A minibinder against a Rhizoctonia solani DRBM domain-containing protein

Target sequence: MARRYTLFVGTRDDYNDYNWLEAIETWAQRSRHKLEWMVDKSEDKYTARISIDGNLVSHVIGTGNNLRSARIKLIQELDRSEPAILTI

Starting design, 68 residues: LSGRERRQLGEAKRNPKFHSYVVNLQREARRALAAAPSRASRARTRAYYDDLFRFLIRQHQQYMRAQQ

Folding the sequences together gives this model.
């Protein structure tokens, strides 16, 4: 049975310095899922989406001034999604 | 989607790298449209998925440019 997997571990003070990219890669390894990033740049804004096992996650998006910030925002949105998207 | 965009989506669907992404999104869109409770909700749902299809078209075009 699949359970919610929570990426973030720590206090509120740890949130902004958390290694979100490592955390989702760890989840993918533990859960045996395959991640693929999709990034689009329009004007001066980066948009990031992710696929899990060939399925585009349609309800979650990350945006930012650069690739890294857009990806991190996406991962944060995944971690707090309801119903849970990241499971194990 | 416009007629041109439908042809571009077909090109992405024929590319092995993008086939499953297009097929899976089309299946998701069909389910969401079937579940829409009103004409207004169905219109919003269609617009939402059209934007996602346009995103996939752009991803495929980026991929094709990188192959040159």
């Amino acid at each position: 049975m699949a359970r919610r997997y929570t990426l973030f571990v720590g206090t509120r003070d740890d949130y902004n310095d958390y290694n979100w990219l490592e955390a989702i890669e760890t989840w993918a390894q533990r859960s045996r899922h395959k991640l693929e990033w999709m990034v689009d740049k329009s004007e001066d804004k980066y948009t990031a989406r992710i696929s899990i096992d060939g399925n585009l996650v349609s309800h979650v998006i990350g945006t930012g001034n650069n690739l890294r910030s857009a990806r991190i925002k996406l991962i944060q949105e995944l971690d707090r999604s309801e119903p849970a998207i990241l499971t194990i | 989607l416009s007629g041109r965009e439908r042809r571009q989506l077909g090109e992405a669907k024929r590319n092995p790298k993008f086939h499953s992404y297009v097929v899976n999104l089309q299946r998701e869109a069909r389910r969401a449209l079937a579940a829409a409770p009103s004409r207004a909700s169905r219109a919003r749902t269609r617009a939402y998925y059209d934007d996602l299809f346009r995103f996939l078209i752009r991803q495929h075009q980026q991929y094709m440019r990188a192959q040159q």

The binder began with its second and third helices against the target's strands and the loop region spanning G54 to H59. Binder Y21, F55, L56 and Q59 surrounded target M38, while binder K17 and R58 formed salt bridges with target E36 and D40. Along the target loop, binder N24 met G54 and N55, E28 and L52 met S58, and Y48 reached S58 and H59.

All structures and binding outcomes here were computed, not measured. Each variant was built on the best design so far, the incumbent, and compared with it.

Predicted affinity class for N24D: compromised. In helix 2, N24 had hydrogen-bonded to the backbone of target G54 and to N55, against which it also packed. The variant had no reliable pose. Aspartate has a similar shape but adds a charge and lacks the amide's hydrogen-bond donor, which the loop may have needed.

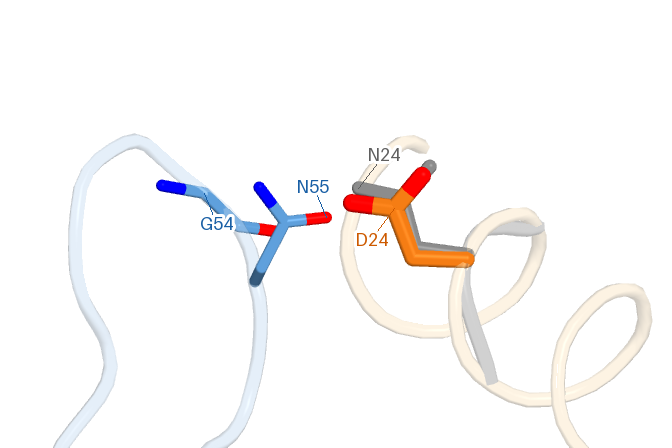
N24D laid onto the earlier design's pose near target G54 and N55, with the old side chain gray, the new one orange and target residues blue. Each close-up shows one of several predicted models, with close polar atoms joined by dashes; only those that persist from model to model count as bonds in the text.

In simulations of the complex, Y49R was predicted to bind about as favorably as the incumbent. Y49, in helix 3, had only grazed target S58 and H59, and arginine made no lasting contact. Binder E28 also lost its hydrogen bond to target S58. Position 49 seemed peripheral, and the change was not kept.

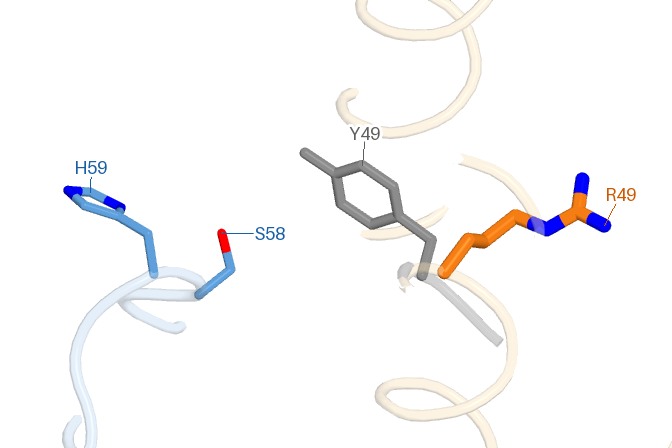
Y49R beside target S58 and H59.

Y21I was predicted to be a strongly affinity-enhancing change. The helix 2 tyrosine had hydrogen-bonded to target E36 and S51 and packed against M38, S51 and G54. Isoleucine gave up both bonds and rested on target M38 and L56. A compact hydrocarbon probably suited these two nonpolar residues better, and hydrogen bonds can yield little once the cost of displacing water is paid. Y21I became the incumbent.

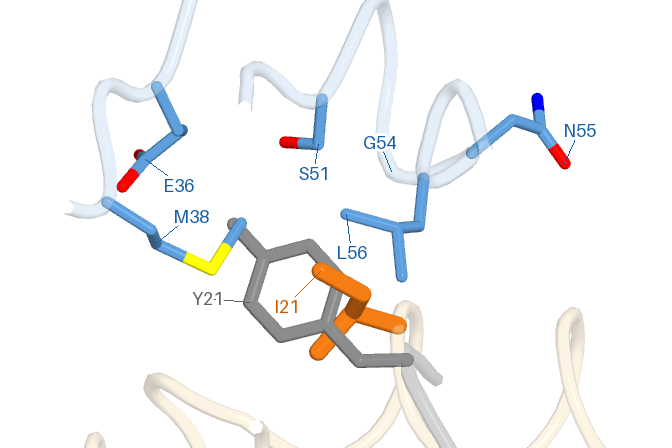
Y21I with target E36, M38, S51, G54, N55 and L56.

N24T honestly looked like a big step backward in the model. The asparagine's hydrogen bonds to target G54 and N55 gave way to glancing contact. Threonine is polar, but its shorter, branched side chain probably could not span the same distance.

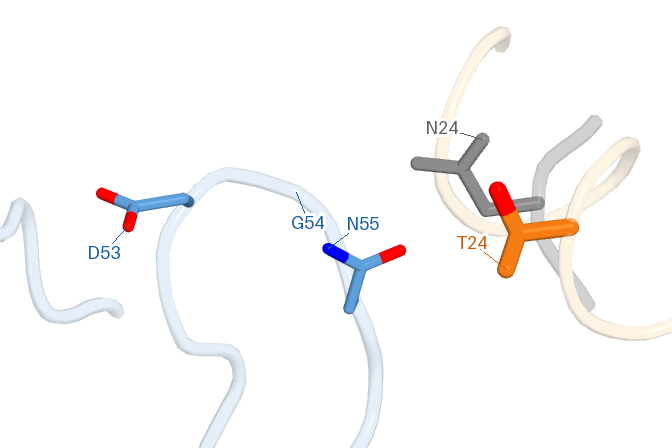
N24T near target D53, G54 and N55.

Logged prediction for Q59Y: binder likely much looser than the incumbent. From helix 3, Q59 had packed on target M38 and hydrogen-bonded to the backbone of V39. Tyrosine stayed on M38 but bonded to the backbone of W37 instead. The flexible amide apparently fitted this strand in a way the rigid ring could not.

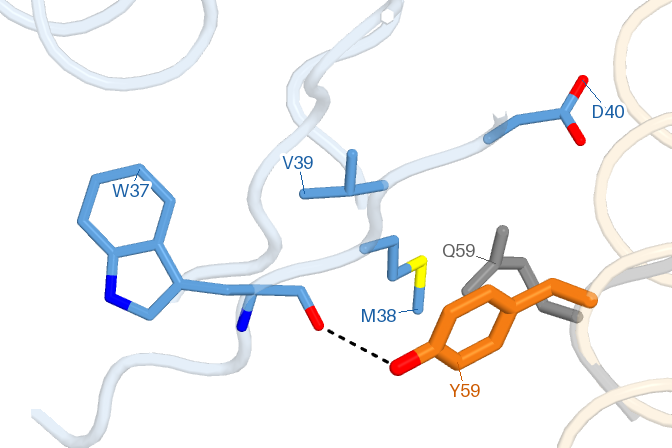
Q59Y along target W37, M38, V39 and D40.

Predicted affinity class for L56Y: severely compromised. The binder's L56, in helix 3, had only brushed target M38 in the incumbent, yet tyrosine left the complex without a dependable pose. So small a contact did not explain the loss, though a bulky ring may have crowded the interface or the binder's own helices.

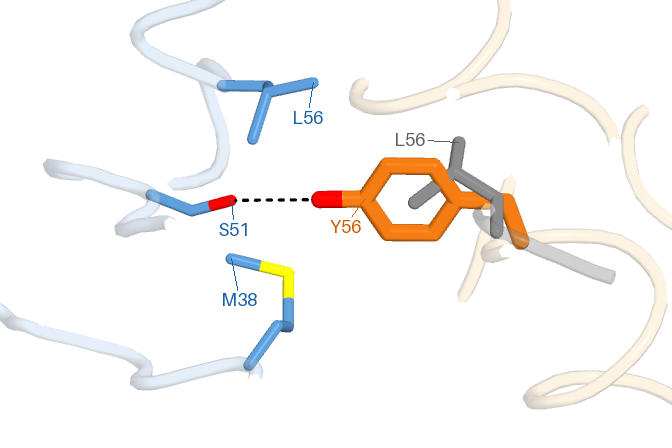
Binder change L56Y near target M38, S51 and L56.

In simulations, E28Y was predicted to bind less favorably than the incumbent. This helix 2 position traded its hydrogen bond to target S58 for one to N55. Binder Y48 gained a hydrogen bond to S58 but stopped packing on it, and binder N24 stopped packing on N55. The new bonds apparently did not repay the disturbed fit along the loop.

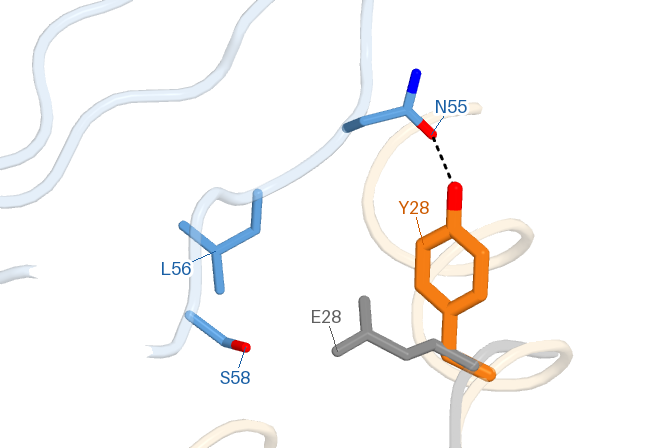
E28Y beside target N55, L56 and S58.

L52F was a strongly affinity-reducing change in the modeled complex. L52 had packed from helix 3 against target S58, and with phenylalanine no trustworthy pose emerged. Both residues are hydrophobic, so the ring's size and shape were the likelier problem.

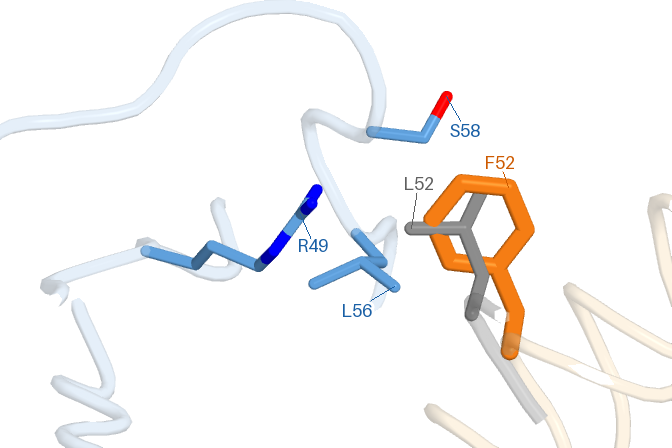
L52F near target R49, L56 and S58.

The Q59P variant looked like a major setback in the predictions. Proline lay against target V39 and D40, giving up glutamine's M38 packing and V39 backbone bond. Binder F18 picked up M38, but N24 lost its packing on target N55, and E28 and Y48 lost their bonds to S58. As with tyrosine, the V39 bond was gone, and proline may also have distorted helix 3.

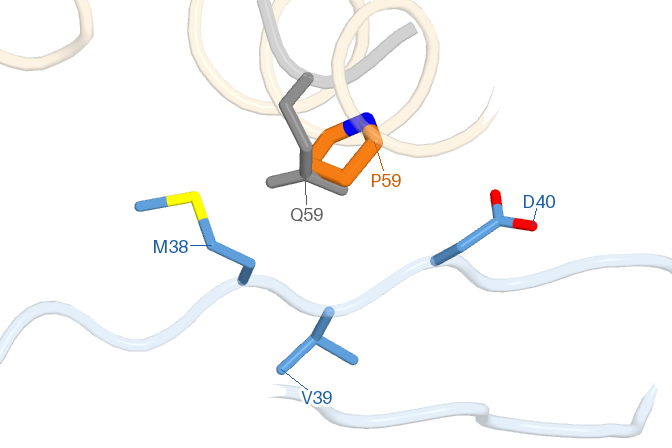
Q59P against target M38, V39 and D40.

Logged prediction for N24P: binder likely far looser than the incumbent. The hydrogen bonds to target G54 and N55 could no longer be assigned, as there was no credible pose. Proline lacks the amide that aspartate and threonine had also failed to replace, and it tends to kink a helix.

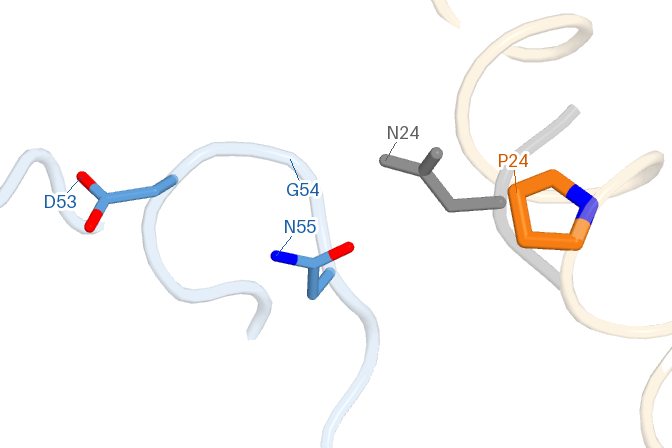
N24P near target D53, G54 and N55.

Predicted affinity class for Y48H: improved. In the incumbent, this helix 3 tyrosine had packed on target S58 and bonded to its backbone, but no longer engaged H59 as it had at the start. Histidine kept the backbone bond while both hydrogen-bonding to and packing on H59. Binder L52 also gained packing on target R49 and L56. The smaller ring may have let the helix settle closer. Y21I/Y48H became the incumbent.

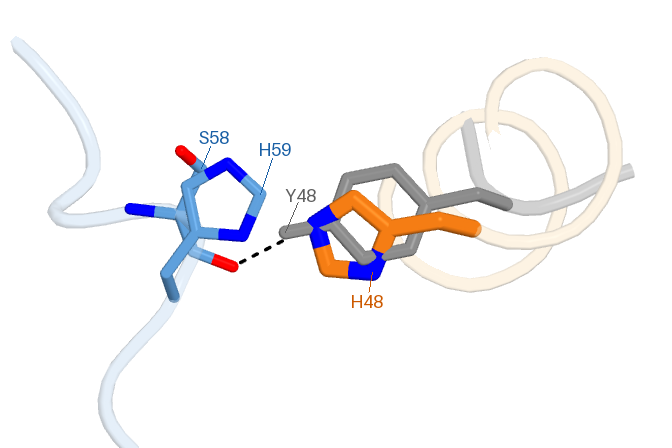
Y48H with target S58 and H59.

In simulations, F55W was predicted to bind much less favorably than the incumbent. Both rings packed from helix 3 against target M38, D40 and R49, so the contacts did not account for the drop. The larger indole may have fitted the same site with more strain.

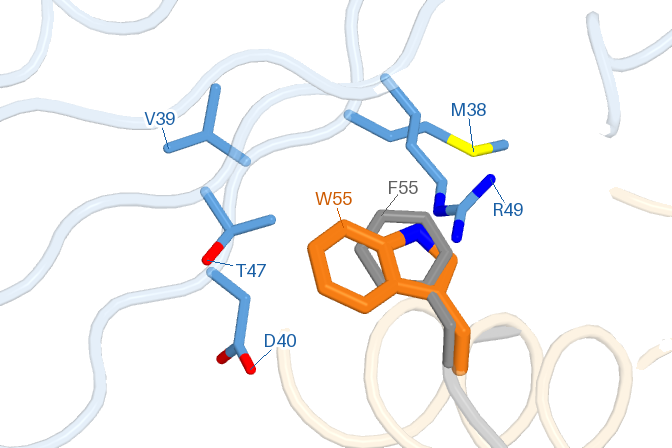
F55W among target M38, V39, D40, T47 and R49.

H48R was predicted to be an affinity-reducing change. Arginine kept the bond to the target S58 backbone and the packing on H59 but lost the hydrogen bond to H59, while binder L52 came off target L56. Tyrosine had lacked those same two contacts just before histidine replaced it, suggesting that they contributed to histidine's advantage.

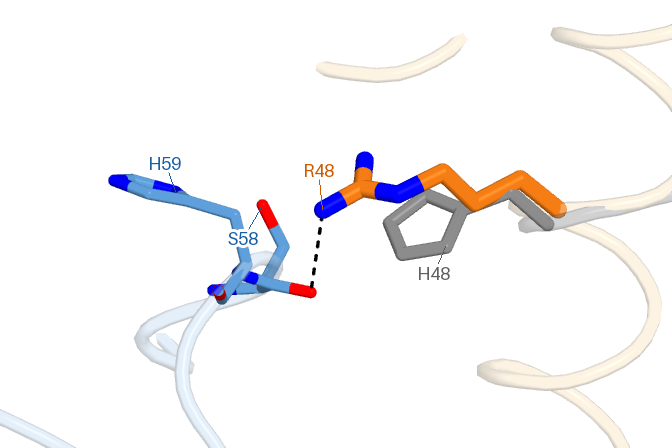
H48R beside target S58 and H59.

Q59Y, now on the Y21I/Y48H background, again looked like a large step backward in the model. Packing on target M38 survived, and the backbone hydrogen bond again moved from V39 to W37. The repeat supported the idea that this position needed glutamine's particular reach.

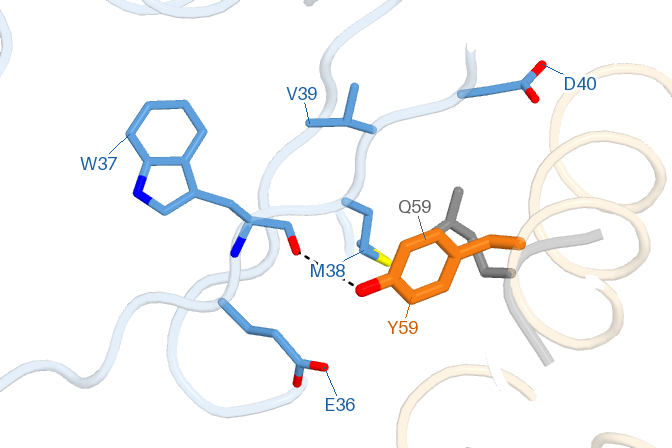
Q59Y along the target stretch from E36 to D40.

Logged prediction for I21Y: binder likely looser than the incumbent. The reversion restored the hydrogen bonds to target E36 and S51 and the packing on S51 and G54, and kept M38. Target L56 gained contact with binder L56 but lost it with positions 21 and 52. Once more, nonpolar fit seemed to matter more here than added hydrogen bonds.

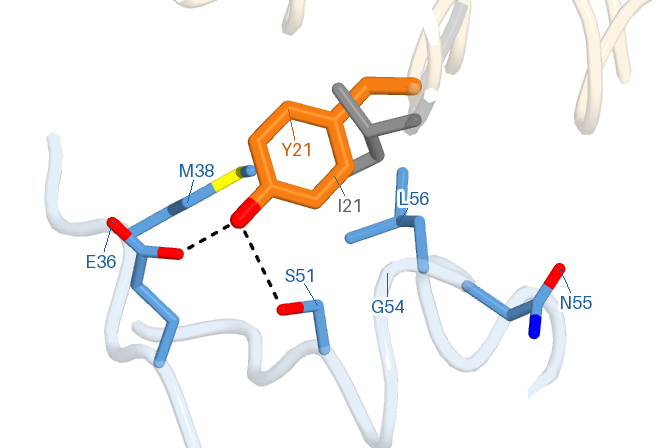
I21Y with target E36, M38, S51, G54, N55 and L56.

Predicted affinity class for N24P on the Y21I/Y48H background: severely compromised. Proline made no persistent contact where asparagine had held target G54 and N55, and binder I21 and L52 both lost their packing on target L56. Removing this polar anchor, perhaps with a bend in helix 2, appeared to loosen the neighboring hydrophobic patch too.

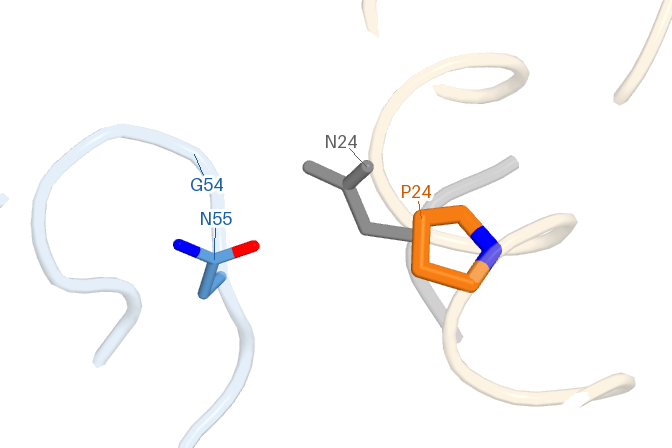
N24P beside target G54 and N55.

The best design overall was Y21I/Y48H, which had a confidently modeled interface and was predicted to bind far better than the start.

Final sequence: LSGRERRQLGEAKRNPKFHSIVVNLQREARRALAAAPSRASRARTRAHYDDLFRFLIRQHQQYMRAQQ

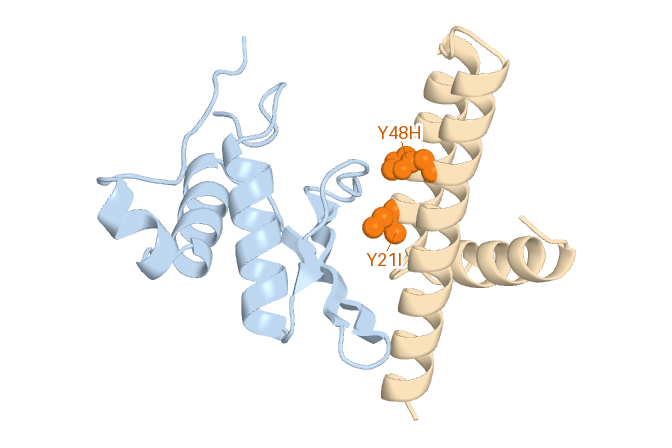
The whole final complex, with the target pale blue, the binder pale orange and the side chains that differ from the start as orange spheres.

For this target, the predictions favored closely fitting nonpolar side chains over its M38 and L56: isoleucine at binder position 21, leucine at 52 and 56, and phenylalanine at 55. Around that patch they favored well-placed polar groups: binder N24 for target G54 and N55, E28 for S58, H48 for the S58 backbone and H59, and Q59 for the V39 backbone. Binder L25 on target L56 and the K17 and R58 salt bridges were present in the final model but never tested, while position 49 tolerated arginine. The predictions argued against bulkier aromatics at 21, 28, 52, 55, 56 and 59, proline at 24 or 59, aspartate or threonine at 24, and arginine at 48.